# Minibinder design against a Solidesulfovibrio ABC transporter related protein

Target sequence: MDAKETVLDVAGLACSLGDRTVLGGVDLALSQGDFAFLTGPSGSGKTTLLRLLHGSLPWQEGRGMIAGHDLSVVTPAGLYKLRRDVSMVFQDFRILPDRTVYDNVALPLVVRGMERTRLRRRVDSALLALELADDAGRLCAELPGGGQQRVAIARAVVAGPKIMLADEPTGNLDAALSAKVLSILRQFALHGTAVLMATHDRELMAGAPDALVFTLPGGEGEA

Starting binder: MSEYEKKQRRKLKKYFYGLLEILYYQVLADDYSEEEIIDTLKKLGKTIRAMIKFEENPEDFNFDEEFANDEYDFSDYDEYLD

The two are predicted to dock like this:
Amino acid sequence: MDAKETVLDVAGLACSLGDRTVLGGVDLALSQGDFAFLTGPSGSGKTTLLRLLHGSLPWQEGRGMIAGHDLSVVTPAGLYKLRRDVSMVFQDFRILPDRTVYDNVALPLVVRGMERTRLRRRVDSALLALELADDAGRLCAELPGGGQQRVAIARAVVAGPKIMLADEPTGNLDAALSAKVLSILRQFALHGTAVLMATHDRELMAGAPDALVFTLPGGEGEA
Amino acid sequence: MSEYEKKQRRKLKKYFYGLLEILYYQVLADDYSEEEIIDTLKKLGKTIRAMIKFEENPEDFNFDEEFANDEYDFSDYDEYLD
């Protein structure tokens, strides 16, 4: 009987930016296929935590393992290896609006030099999973709001990361579109990709009552 | 082309795509400085010039001499390339 693989293991993570303590001793762990919310008040350090896990900020204190990478020893030269296993889904889409849906989703595989037949299979699978197959030839600028976010997610998953970090991925969407994005992210977790989704949307979280919840304490503001 | 030369060409191809993927993450994340992106572009330029040098005289090309002190290990790109 095989135990689930640990994908994220953080203990005693502390981080200061200048003189301000932003994270004061965070513990969290995720296994393969876990879906978790990262929540807390505005200014509680959610974005800072995700940046540390993604390697965008240097690690300071505590133990941090993500997708088999030790965050305390990752160098700028080695960061790309971490980012193959750890993808980030951003609130602002970051798509190429004047290129097709297909081209946007294919881009991570194109830059890796993947062979055309294999690349097409991977892209088609990601498009199907994100309900984008019928839109493959459309320019991304032509998609309504939720469609562009789904393109960003498809691009983030096409290369098969071990964990997805999502920073307020629904912050600009109405409730129905937010629920759709949540449902899609949960489907990837059901199929083995760990997901850590930062949000402050309590109604959205109520739609996934079986999800793990990690709560950061109040903001770093002084009394 | 000899087996040695085919191996040198494949190493160059891995370096090209490895650096291209790094650039992709730098641009996507929007958390890299302009200096870091320019540095990656300079390394891509070096790789392109080495590819040209290889095509001009493949029998004399030695990848390990051209990239002797490089920190990158792109061997895992074999799973993507033909």

All structures and binding outcomes here are computed predictions, with no measurements behind them.

## Round 1

If we change binder tyrosine 32 to glutamate, we see steady predicted binding. The loop tyrosine rests against target Leu79, while glutamate finds no lasting partner, and binder Asp31 loses its hydrogen bond to target Ser56. Both contacts appear dispensable. The starting design remains the template.

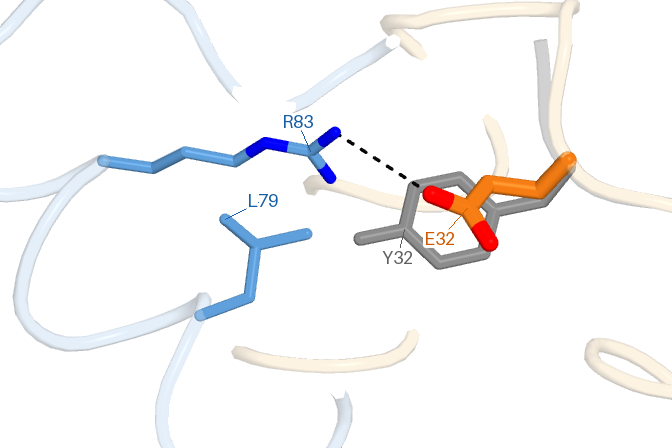
Tyrosine 32 to glutamate near target Leu79 and Arg83, with the old side chain gray, the new one orange and target residues blue. Dashes in these pictures mark polar contacts in a single prediction; a bond that most other predictions lack is treated as absent in the text.

## Round 2

Changing aspartate 30 to glycine is probably neutral for predicted binding. Either loop residue only grazes target Arg94, so there seems little to lose. The template stays.

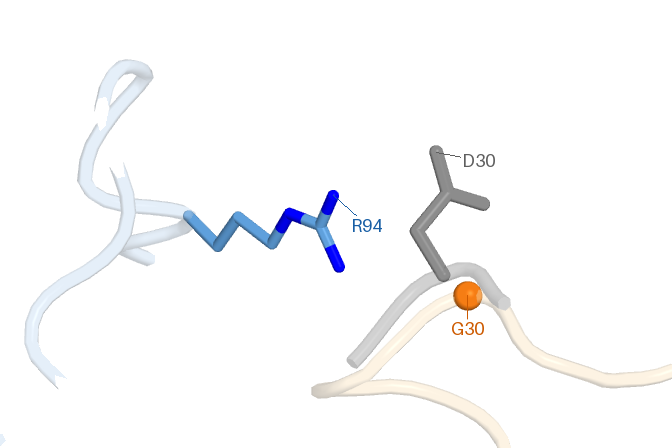
Aspartate 30 to glycine beside target Arg94.

## Round 3

Incorporating tyrosine 17 to phenylalanine, alanine 29 to serine, aspartate 30 to glycine and aspartate 31 to isoleucine reduces predicted affinity. The variant cannot be placed reliably. In the template, which stays, Tyr17 lies against target Arg112 and Gly113, Ala29's backbone bonds to target Arg94, and Asp31 pairs with target Arg83. Losing that salt bridge may contribute, but no replacement can be singled out.

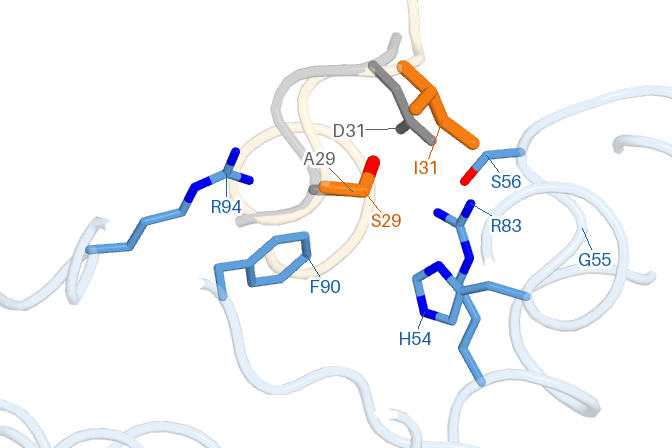
Aspartate 31 to isoleucine and alanine 29 to serine, overlaid on the template's pose near target Ser56, Arg83 and Arg94.

## Round 4

If we change glutamate 71 to alanine, modelled binding holds steady. A faint loop contact with target Ala77 disappears. Elsewhere, binder Asp76 gains a salt bridge to target Lys81 while binder Tyr25 loses its hydrogen bond to target Arg112, shifts that may offset each other. The template is unchanged.

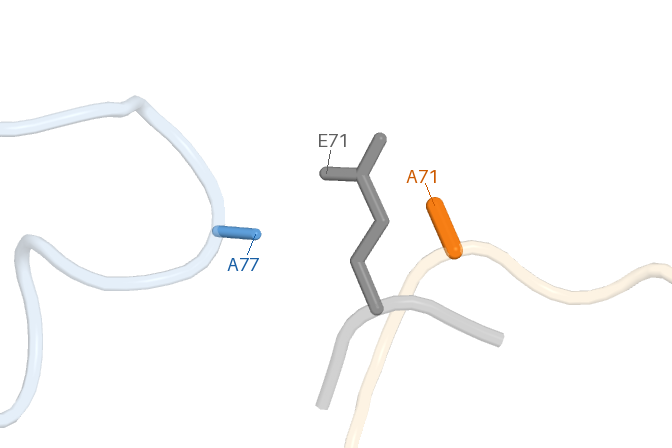
Glutamate 71 to alanine near target Ala77.

## Round 5

Combining tyrosine 15 to arginine, leucine 28 to glycine, aspartate 30 to glycine and aspartate 31 to threonine probably makes a much worse binder. No dependable binding geometry emerges. Tyr15 has no regular target partner, but glycine could weaken the first helix where Leu28's backbone bonds to target Arg94, and threonine cannot reproduce Asp31's salt bridge. These causes remain unseparated, and the template stays.

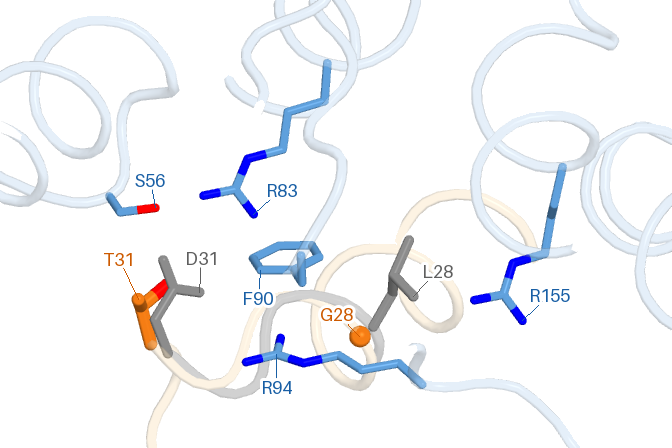
Aspartate 31 to threonine and leucine 28 to glycine, overlaid on the template's pose near target Arg83, Arg94 and Arg155.

## Round 6

Incorporating glutamine 26 to glutamate, alanine 29 to leucine, glutamate 79 to lysine and leucine 81 to phenylalanine greatly boosts predicted affinity. Leu29, ending the first helix, keeps the backbone bond to target Arg94 and adds hydrophobic contact with target Phe90. Nearby, binder Asp30 gains a salt bridge to target Arg83, and Asp31 gains bridges to target Arg51 and Arg94 while leaving Ser56.

Position 26 still has no lasting target contact. In the last helix, Phe81 meets target Gly113 as leucine did, and Lys79 keeps a backbone bond to target Arg118 but brings positive charge near target Arg84. The new packing and charge pairs plausibly explain the gain, though credit belongs to the group. This becomes the template.

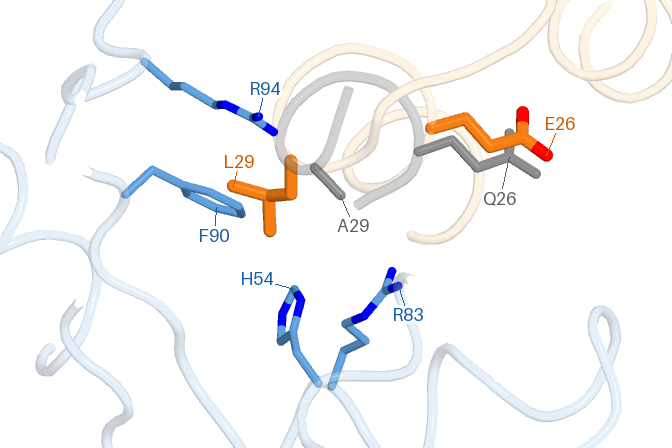
Alanine 29 to leucine and glutamine 26 to glutamate, with target His54, Arg83, Phe90 and Arg94.

## Round 7

If we change tyrosine 25 to histidine, we see about the same predicted binding. The smaller ring still sits against target Tyr80 and Arg83 but loses the hydrogen bond to target Arg112. Ring packing may matter more than that bond at this helix position. The template keeps tyrosine.

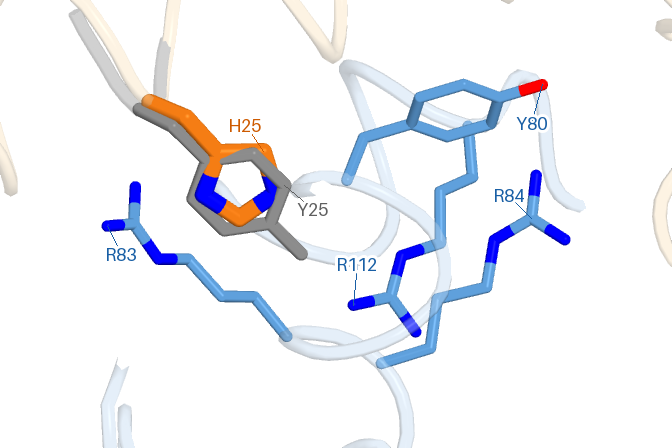
Tyrosine 25 to histidine among target Tyr80, Arg83 and Arg112.

## Round 8

Changing aspartate 82 to alanine is likely neutral for modelled binding. The terminal aspartate only brushes target Glu115 and Arg118, and alanine still brushes Glu115, suggesting a peripheral position. The template stays.

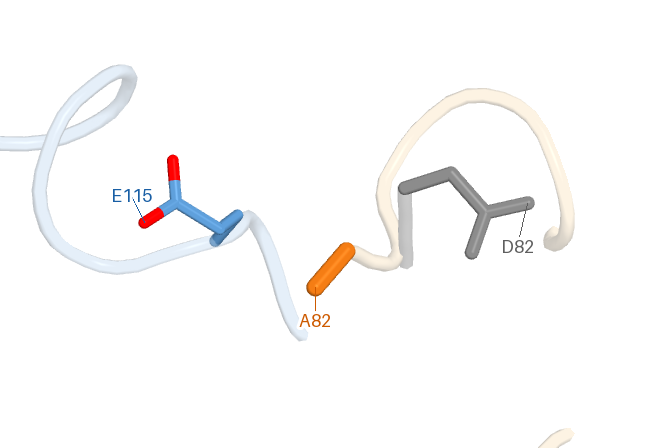
Aspartate 82 to alanine beside target Glu115.

## Round 9

Incorporating aspartate 76 to glutamate leaves predicted affinity essentially unaltered. Both acids form a salt bridge from the loop to target Arg84, which apparently accommodates either length. The template keeps aspartate.

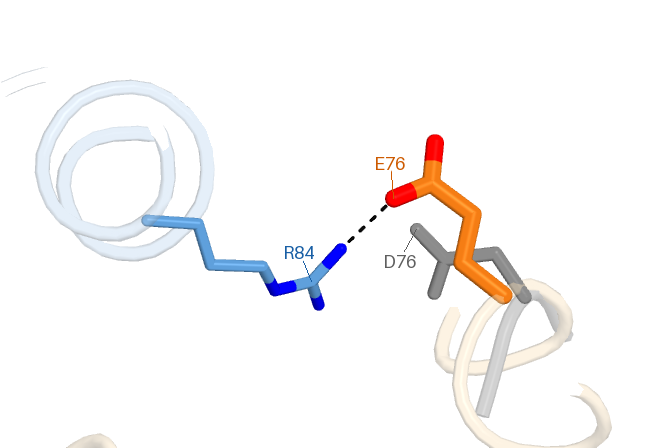
Aspartate 76 to glutamate facing target Arg84.

## Round 10

If we introduce leucine 20 to isoleucine, tyrosine 24 to isoleucine, glutamate 71 to lysine and phenylalanine 74 to tyrosine, we see much looser predicted binding. The complex becomes too uncertain to interpret. In the retained template, Leu20 meets target Val111, Tyr24 covers target Leu107, Pro108 and Val111, and Phe74 leans on target Tyr80, while Glu71 is marginal. Isoleucine's branching may fit the hydrophobic patch poorly, but individual effects are unknown.

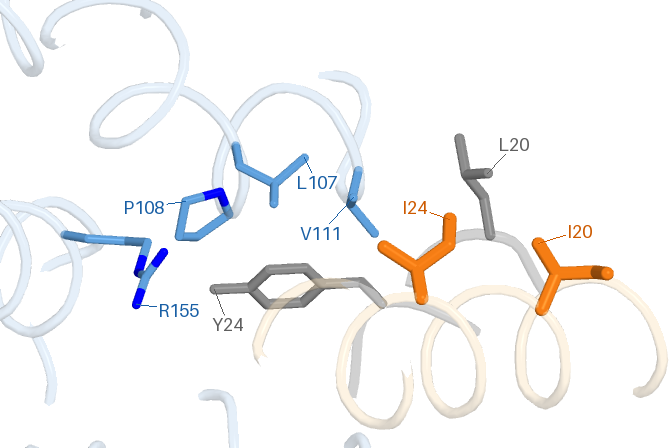
Tyrosine 24 to isoleucine and leucine 20 to isoleucine near target Leu107, Pro108 and Val111.

## Round 11

Changing tyrosine 25 to arginine probably makes a worse binder. Arginine still lies along target Arg83 and bonds to its backbone, but leaves target Tyr80 and puts positive charge near target Arg112. Binder Glu21 also loses its salt bridge to target Arg84. Since histidine is tolerated, repulsion and lost ring packing are plausible causes. The template stays.

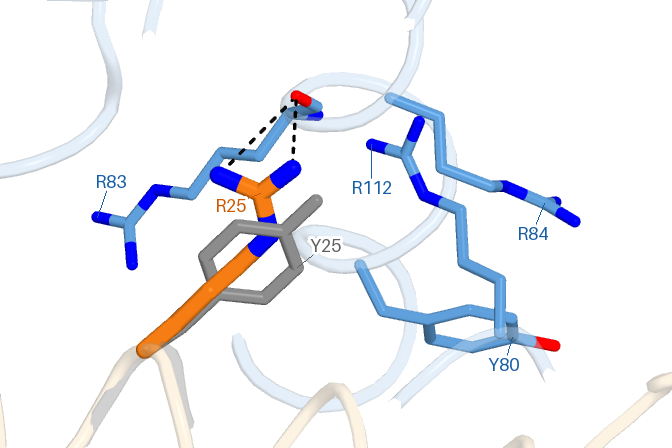
Tyrosine 25 to arginine among target Tyr80, Arg83, Arg84 and Arg112.

## Round 12

Incorporating binder tyrosine 80 to aspartate sharply reduces predicted affinity. From the last helix, tyrosine nestles against target Arg84, Arg112 and Met114, with backbone bonds to target Glu115 and Arg118. Aspartate keeps only glancing contacts. Even among arginines, a short acid seems a poor substitute for a broad ring. The template is unchanged.

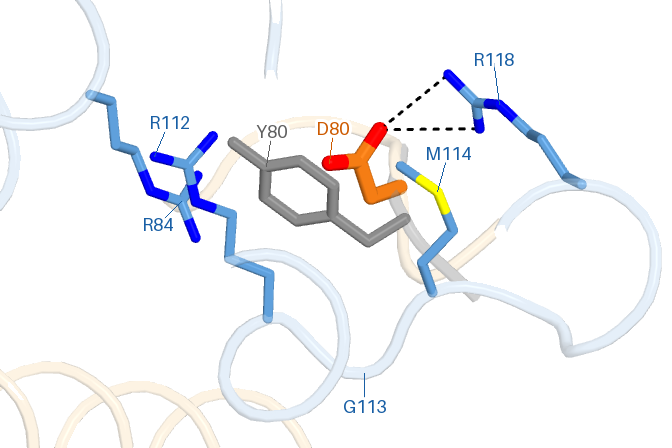
Binder tyrosine 80 to aspartate near target Arg84, Arg112, Met114 and Arg118.

## Round 13

If we change phenylalanine 74 to leucine, modelled binding is much looser. The loop phenylalanine rests against target Tyr80, whereas the leucine variant has no trustworthy placement. Hydrophobicity alone appears insufficient, and the ring's shape may matter. The template stays.

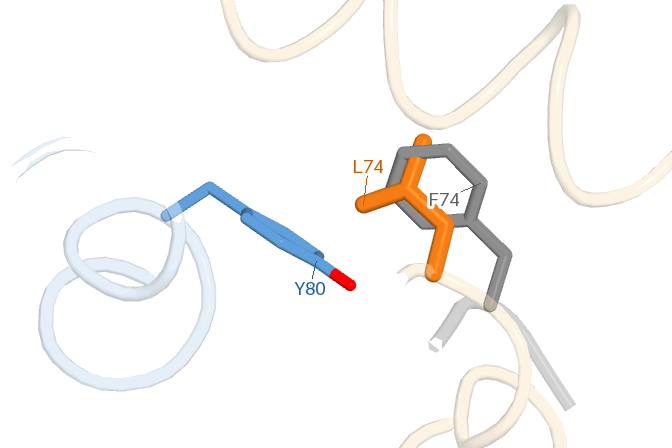
Phenylalanine 74 to leucine beside target Tyr80.

## Round 14

Changing tyrosine 77 to glutamine probably makes a better binder. In the last helix, glutamine gives up packing against target Tyr80 and Arg84, keeps a hydrogen bond to Arg84 and adds one to the backbone of target Arg112. Its flexible amide may suit these polar partners better, although binder Asp31 loses its bridge to target Arg51. This becomes the template.

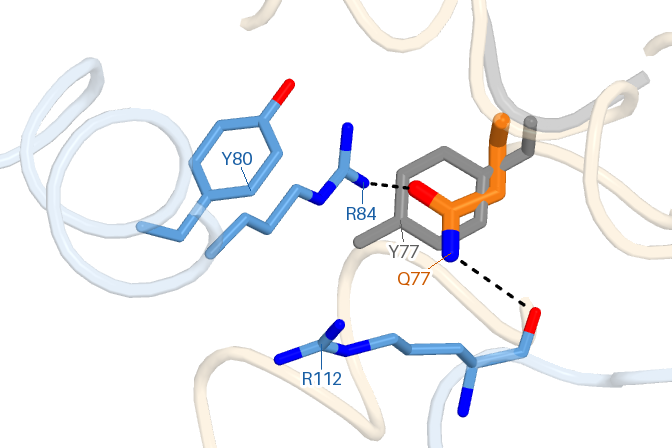
Tyrosine 77 to glutamine among target Tyr80, Arg84 and Arg112.

## Round 15

Incorporating phenylalanine 74 to lysine greatly reduces predicted affinity. The ring that meets target Tyr80 is gone, and the binder again lacks a reliable position. Leucine fares similarly, so ring loss is a likelier shared cause than charge. The template keeps phenylalanine.

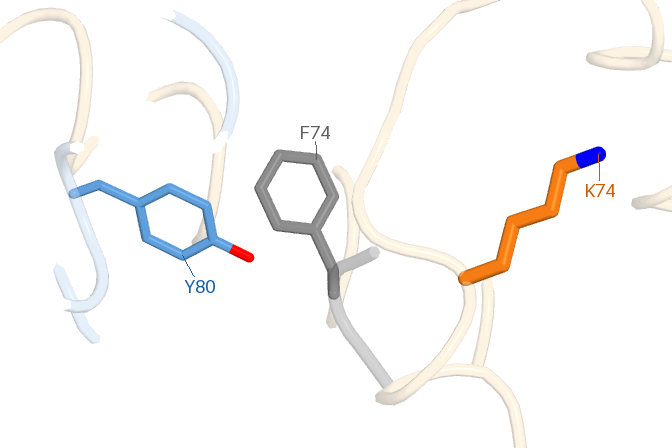
Phenylalanine 74 to lysine, overlaid on the template's pose beside target Tyr80.

## Round 16

If we change tyrosine 32 to glutamate in the current template, we see tighter predicted binding. Neither residue holds a target contact, so direct interactions do not explain it. Binder Asp31 regains its salt bridge to target Arg51, suggesting an indirect effect. The same replacement is neutral in round 1, so its value seems to depend on context. It is carried forward.

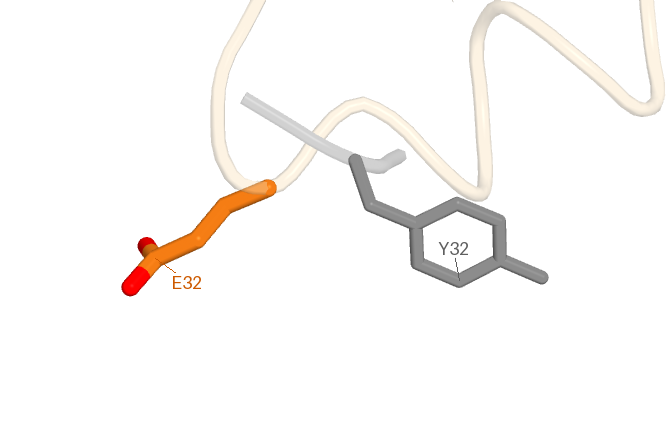
Tyrosine 32 to glutamate, with no target residue close enough to be drawn.

## The resulting design

The best design combines the replacements from rounds 6, 14 and 16. Its interface is confidently modelled, and it is predicted to bind far better than the start.

Final binder: MSEYEKKQRRKLKKYFYGLLEILYYEVLLDDESEEEIIDTLKKLGKTIRAMIKFEENPEDFNFDEEFANDEYDFSDQDKYFD

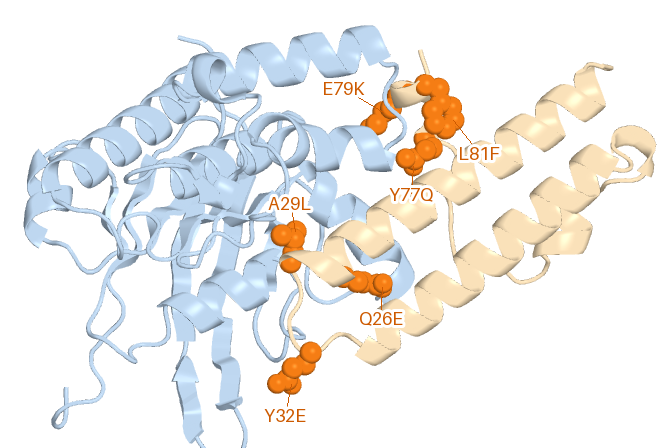
The final complex, with the target pale blue, the binder pale orange and side chains that differ from the start as orange spheres.

## What this target wants

The predictions favor hydrophobic packing surrounded by acidic and polar partners for the target's arginines. The clearest needs are binder Phe74 against target Tyr80, and binder Tyr80 against target Arg84, Arg112 and Met114. Binder position 25 suits tyrosine or histidine. Binder Leu20 and Tyr24 cover the patch around target Val111, and Leu29 reaches target His54 and Phe90, though none is tested alone.

Among polar positions, the models favor glutamine at binder 77 and accept either acid at 76, both facing target Arg84. Binder Glu21 pairs with target Arg84 and Arg112, Asp30 with Arg83, and Asp31 with Arg51 and Arg94. Glutamate at binder 32 helps in the final context.

The predictions argue against leucine or lysine at binder 74, aspartate at 80 and arginine at 25. They also caution against removing Asp31's charge or putting isoleucine at 20 and 24, although that evidence comes only from combined replacements.